Interviewer: The target is a DUF2190 domain-containing protein from Eubacteriales.

Target sequence: MSKISFDGIGEVVATFTCGADVKAGQVVKASGNGAVDKCGDGERFCGVALTAEDGYAAVQVAGLVKVAAAEGVAVGWNKLLADGTGGVKKDSASPATGGDYLVISVDSDGAVVRL

Starting minibinder: DEDIVTFFDRDGNFLFTATTDNPLAREIIEKRLPKGSVVNGYRVVRVLILPSGRRIYVAIQIR

A model of the two together, with the target as the first chain:
Amino acid sequence: MSKISFDGIGEVVATFTCGADVKAGQVVKASGNGAVDKCGDGERFCGVALTAEDGYAAVQVAGLVKVAAAEGVAVGWNKLLADGTGGVKKDSASPATGGDYLVISVDSDGAVVRL
Amino acid sequence: DEDIVTFFDRDGNFLFTATTDNPLAREIIEKRLPKGSVVNGYRVVRVLILPSGRRIYVAIQIR
Repeated sequence: MSKISFDGIGEVVATFTCGADVKAGQVVKASGNGAVDKCGDGERFCGVALTAEDGYAAVQVAGLVKVAAAEGVAVGWNKLLADGTGGVKKDSASPATGGDYLVISVDSDGAVVRL
Repeated sequence: DEDIVTFFDRDGNFLFTATTDNPLAREIIEKRLPKGSVVNGYRVVRVLILPSGRRIYVAIQIR
């Protein structure tokens, strides 16, 4: 089991309005001024919703987060995109359009990604 | 709408959300425990207070 400490969860969090499809634990995208929405498959993401209720989300926008990760996401620098389910996948396109992220651990539950 | 708590495990995985029907969430909600509070191996790491006054808590397992 990974022994990475999450002492920093919730340290860089902003409150956004959000669509009804945003769920806790999922990557989100900026959808307007002060707003986030659920990512579709192959979209870039700006953070992870820690909670989402009543049209508001607390979104972690920097620091370490744990997200579901598709096969192929490995420790090291990855270009990542949302996978449409709230998790992330490696962008293997040429040229890649995903953001650059440091992945510091991977296990059966997902990957720890530095935002 | 009822206040809720969103729980994460110590590895950062999302676990579930709960209301006052869960004993741990009930303690956090009823006592309005602030950020930094520790209860039953969880730390409250965020309290989001909505315009309605509804409180949404985030707690992470520390044990």

Designer: Structures and binding changes alike come from computer prediction, not laboratory measurement.

Interviewer: The starting binder is our template until a mutant beats it. It has no reliable pose, so D1's contacts are unknown. Before I order D1V, does it hurt binding?

Designer: No, it's predicted to be essentially neutral. This loop replacement leaves the pose uncertain, and the template stays.

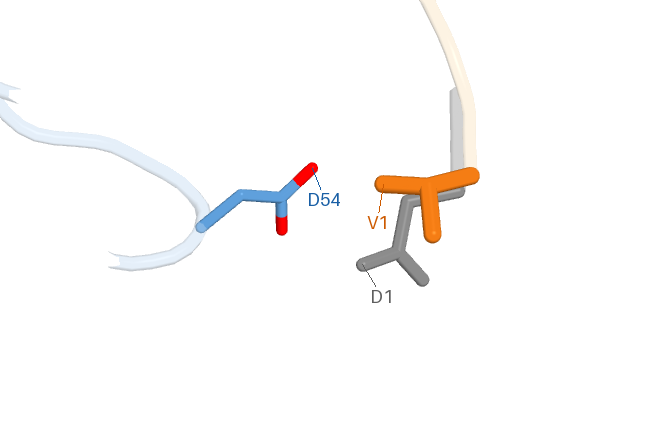
Binder D1V near target D54, with the old side chain gray, the new one orange and target residues blue. In every panel, a dashed line is a polar contact in that particular model; the discussion ignores those that don't recur across predictions.

Interviewer: After D1R and N13Q in loops, F8L in strand 1 and I56E in strand 5, how well does it bind?

Designer: Less well, by prediction. With no dependable pose, contacts can't explain why.

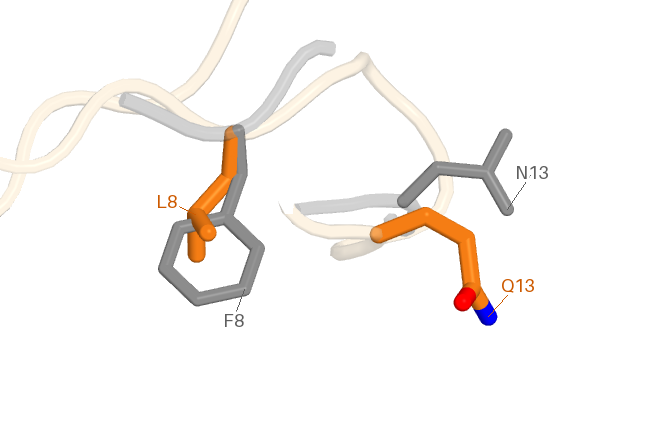
Binder N13Q and F8L, with the old binder overlaid on the new pose and no target residue close enough to draw.

Interviewer: Does R54H, in strand 5, favour or disfavour binding?

Designer: It disfavours predicted binding. The placement remains unresolved, so I can't point to a lost interaction.

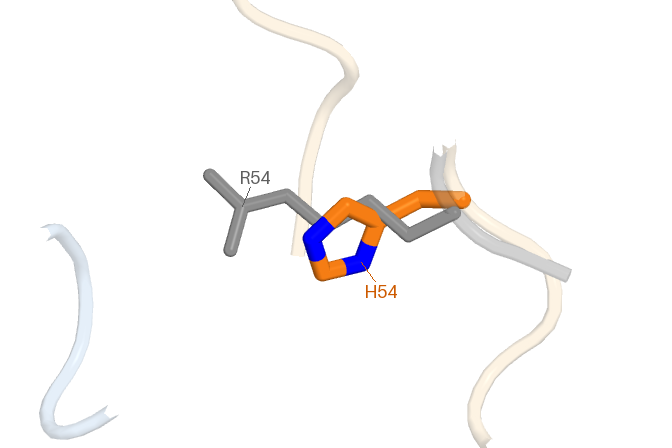
Binder R54H, with the old binder overlaid on the new pose and no target residue within drawing range.

Interviewer: Do D1N and P51K in loops, with V45W and R46V in strand 4, give the target a stronger partner?

Designer: No, a weaker one is predicted. It still lacks a trustworthy pose, and no single replacement can be blamed.

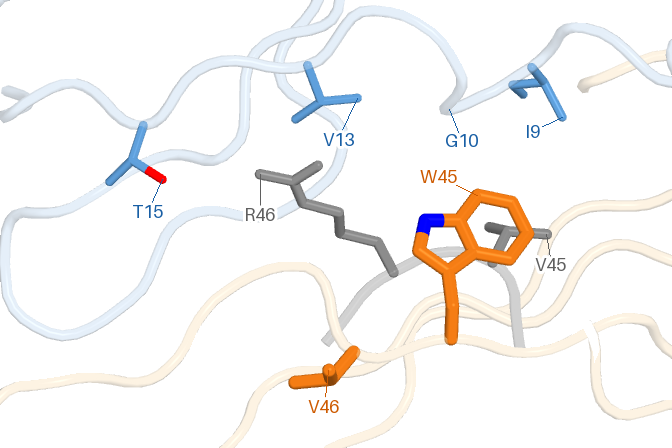
Binder V45W and R46V with target I9, G10, V13 and T15.

Interviewer: R46's contacts are also unknown. Is the interaction likely to be reinforced by R46F?

Designer: Yes, reinforced in the prediction, and this becomes the template. A clear pose appears, with binder F46 against target V13 and A58. That nonpolar patch probably suits an aromatic ring better than a charged arginine.

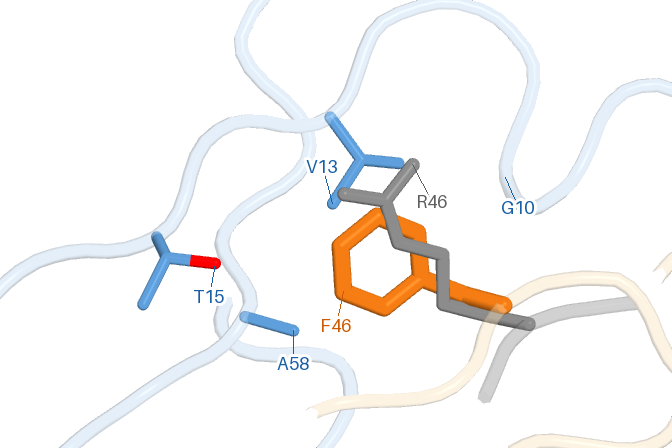
Binder R46F with target G10, V13, T15 and A58.

Interviewer: Binder I60, in strand 5, rests against target I9. Tag the I60K mutant: better, worse or tie.

Designer: Far worse, as computed. The pose becomes uncertain again, perhaps because, in this template, nothing compensates for putting a charge at a hydrophobic contact.

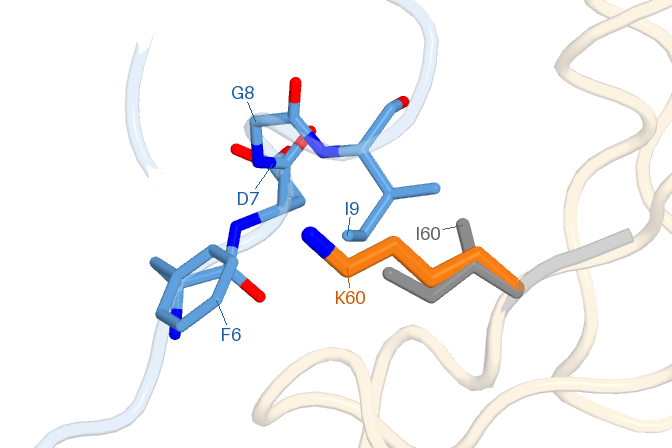
Binder I60K overlaid on the earlier pose, with target F6, D7, G8 and I9.

Interviewer: Binder L50, in strand 4, lies against target D54 and Y56. Before I order L50Y, does it hurt?

Designer: Yes, predicted binding suffers badly, and no reliable pose remains. Tyrosine may be too bulky for the space leucine fills.

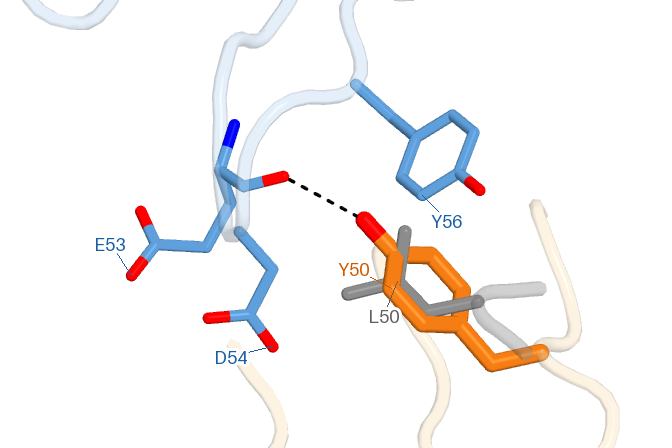
Binder L50Y with target E53, D54 and Y56.

Interviewer: Binder F8 touches the target's L50. How well does the F8Y mutant bind?

Designer: Better, by prediction, so it becomes the template. Binder Y8 keeps that contact and hydrogen-bonds to the backbone of target G25 and L50. The added hydroxyl probably anchors a ring that already fits.

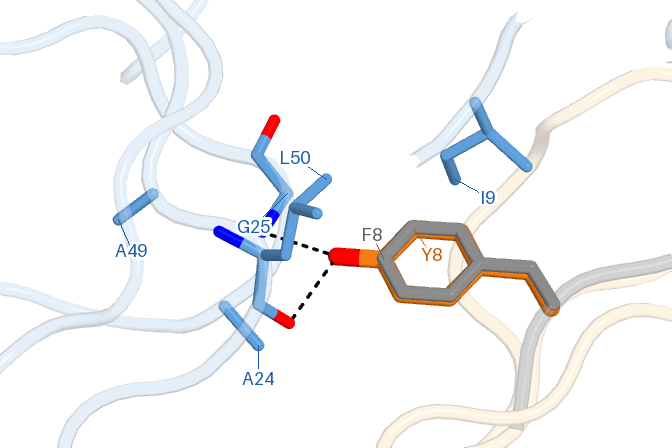
Binder F8Y with target I9, A24, G25, A49 and L50.

Interviewer: R63, at the binder's C-terminus, makes no consistent target contact. Does R63N favour or disfavour binding?

Designer: Neither, as modelled. The asparagine finds no regular partner either, which may explain the tie. The template is unchanged.

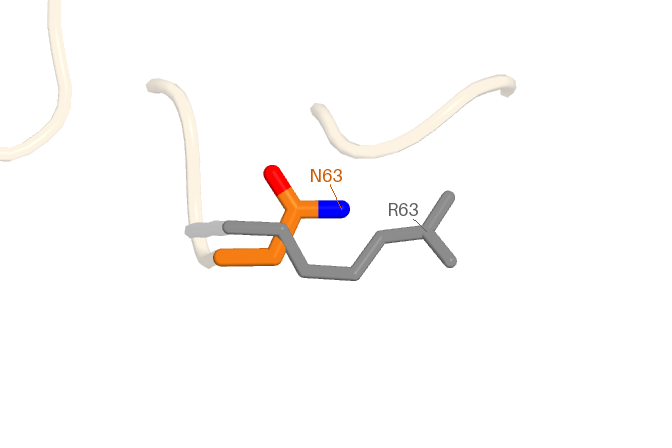
Binder R63N, with no target residue near enough to show.

Interviewer: Binder T6, in strand 1, touches and hydrogen-bonds to target T51. Does T6K make a stronger partner?

Designer: No, a much weaker one is predicted, with no dependable placement. A long, charged lysine probably can't reproduce threonine's close fit and hydrogen bond.

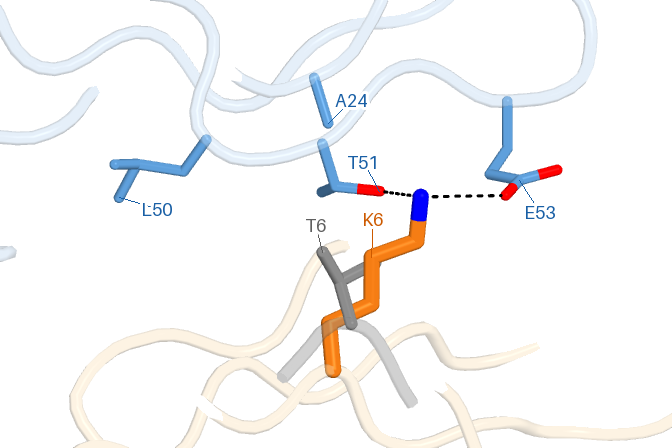
Binder T6K with target A24, L50, T51 and E53.

Interviewer: Binder I56 sits against target T51 and E53. Is I56P likely to reinforce the interaction?

Designer: No, it's expected to undermine it. Proline keeps only the contact with target E53. Binder T6 also stops packing against target T51, though binder L48 now touches it. Proline lacks a backbone NH and may distort the strand.

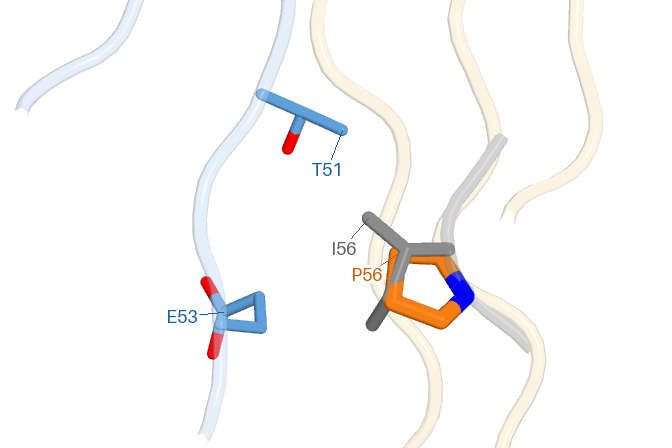
Binder I56P with target T51 and E53.

Interviewer: Back to binder L50, against target D54 and Y56. Is L50K better, worse or a tie?

Designer: Far worse in the prediction, and the pose is uncertain. Despite the acidic target residues nearby, leucine's nonpolar shape seems to matter more than a complementary charge.

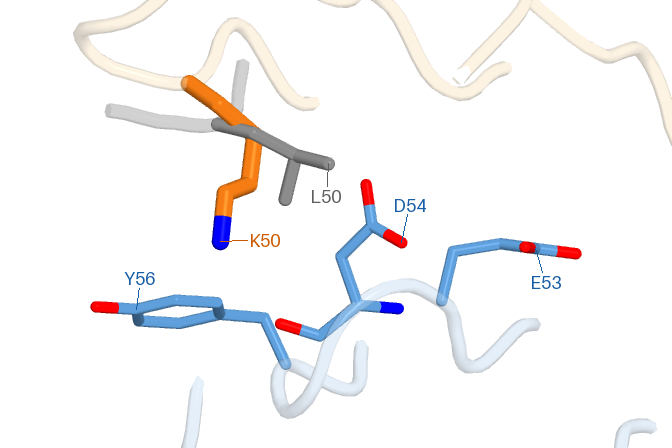
Binder L50K overlaid on the earlier pose, with target E53, D54 and Y56.

Interviewer: Binder I4, in strand 1, leans on target E53. Before I order I4L, does it hurt binding?

Designer: No, it's predicted to help, and it joins the template. Leucine touches the same residue, so the contacts don't explain the gain.

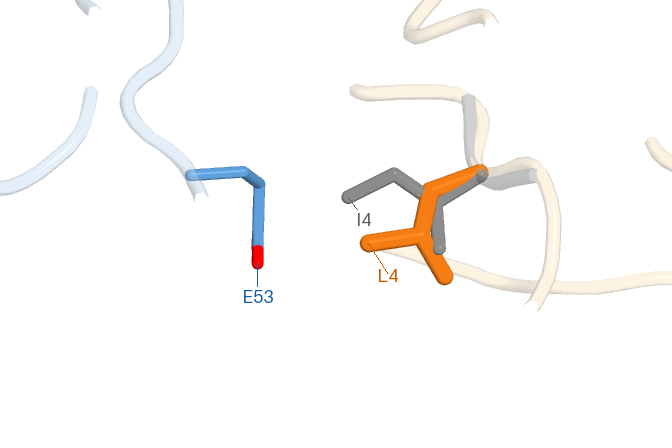
Binder I4L with target E53.

Interviewer: Binder L4 touches target E53, and loop residue F14 touches target A24. Binder F46 covers target V13 and A58, while I60 now meets target F6 and I9. After L4R, F14Y, F46A and I60K, how well does it bind?

Designer: Far less well, by prediction. Binder R4 and K60 form salt bridges with target E53 and E11, respectively, but binder Y14 has no lasting contact and A46 reaches only target V13. The new charge pairs apparently don't repay the lost packing, though this mutant can't apportion blame.

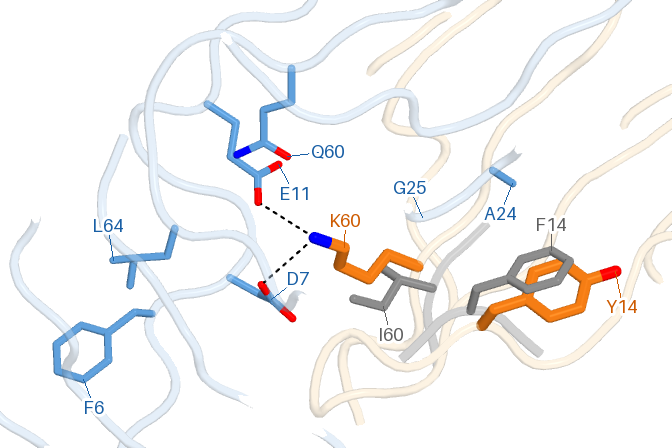
Binder I60K and F14Y with target residues including F6, D7, E11 and A24.

Interviewer: In a binder loop, R10 grazes target F6, and D11 forms a salt bridge with target K3 but lies near the like-charged target D107. Binder I60 meets target F6 and I9, while binder R63 has no regular partner. Do R10K, D11W, I60K and R63N together favour or disfavour binding?

Designer: They strongly favour predicted binding, and all four enter the template. Binder K10 touches target S5 and makes a backbone-to-backbone hydrogen bond with target F6. Binder W11 lies across target K3, I4 and S5.

Binder K60 touches target I9, binder N63 touches target S5 and F6, and both hydrogen-bond to that F6's backbone. N63 also hydrogen-bonds to target D7, which loses its salt bridge with binder R43. Binder K35 gains a hydrogen bond to target G10's backbone.

Together they seem to grip the target's N-terminal loop. On earlier templates, I60K alone is predicted to be very harmful and R63N neutral, so their value probably depends on their neighbours. No one replacement gets the credit.

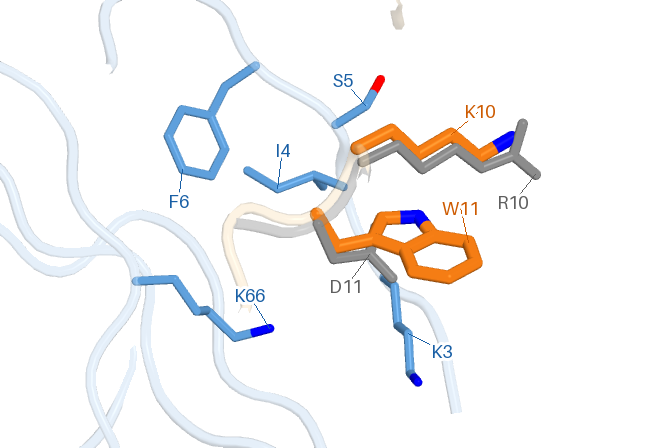
Binder D11W and R10K with target K3, I4, S5, F6 and K66.

Interviewer: Binder F46 still covers target V13 and A58. Does F46A alone give the target a stronger partner?

Designer: No, a far weaker one is predicted. Alanine only brushes target V13. Binder V45 loses target I9 and G10, and binder K35 loses its hydrogen bond, although binder R43 gains contacts with target D7 and I9. The ring probably both fills the patch and seats the surrounding interface.

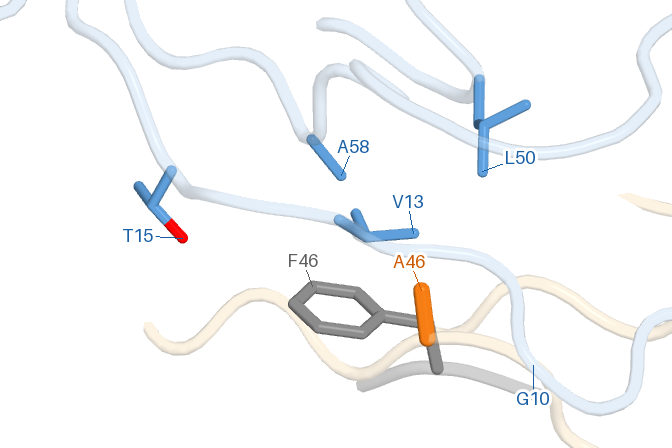
Binder F46A with target G10, V13, T15, L50 and A58.

Interviewer: Which design ranks best overall?

Designer: The one carrying I4L, F8Y, R10K, D11W, R46F, I60K and R63N. It has a confidently modelled interface and is predicted to bind far better than the start.

Its sequence: DEDLVTFYDKWGNFLFTATTDNPLAREIIEKRLPKGSVVNGYRVVFVLILPSGRRIYVAKQIN

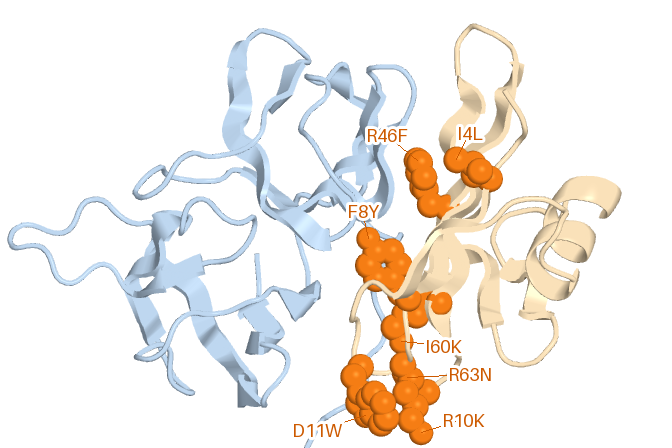
The whole final complex, with the target pale blue, the binder pale orange and side chains that differ from the start as orange spheres.

Interviewer: What does this target want from a binder?

Designer: The predictions favour closely fitting side chains on the binder's strands: phenylalanine at 46 for target V13 and A58, leucine at 50 for target D54 and Y56, isoleucine at 56 for target T51 and E53, and leucine at 4 beside that E53. They also favour residues that combine packing with hydrogen bonds, namely threonine at 6 for target T51 and tyrosine at 8 for the backbone of target G25 and L50. Along the target's N-terminal loop, they favour binder K10, W11, K60 and N63 as a set.

They disfavour alanine or arginine at binder position 46, tyrosine or lysine at 50, lysine at 6, proline at 56, and lysine at 60 on its own. Preserving the packing looks more useful here than adding salt bridges.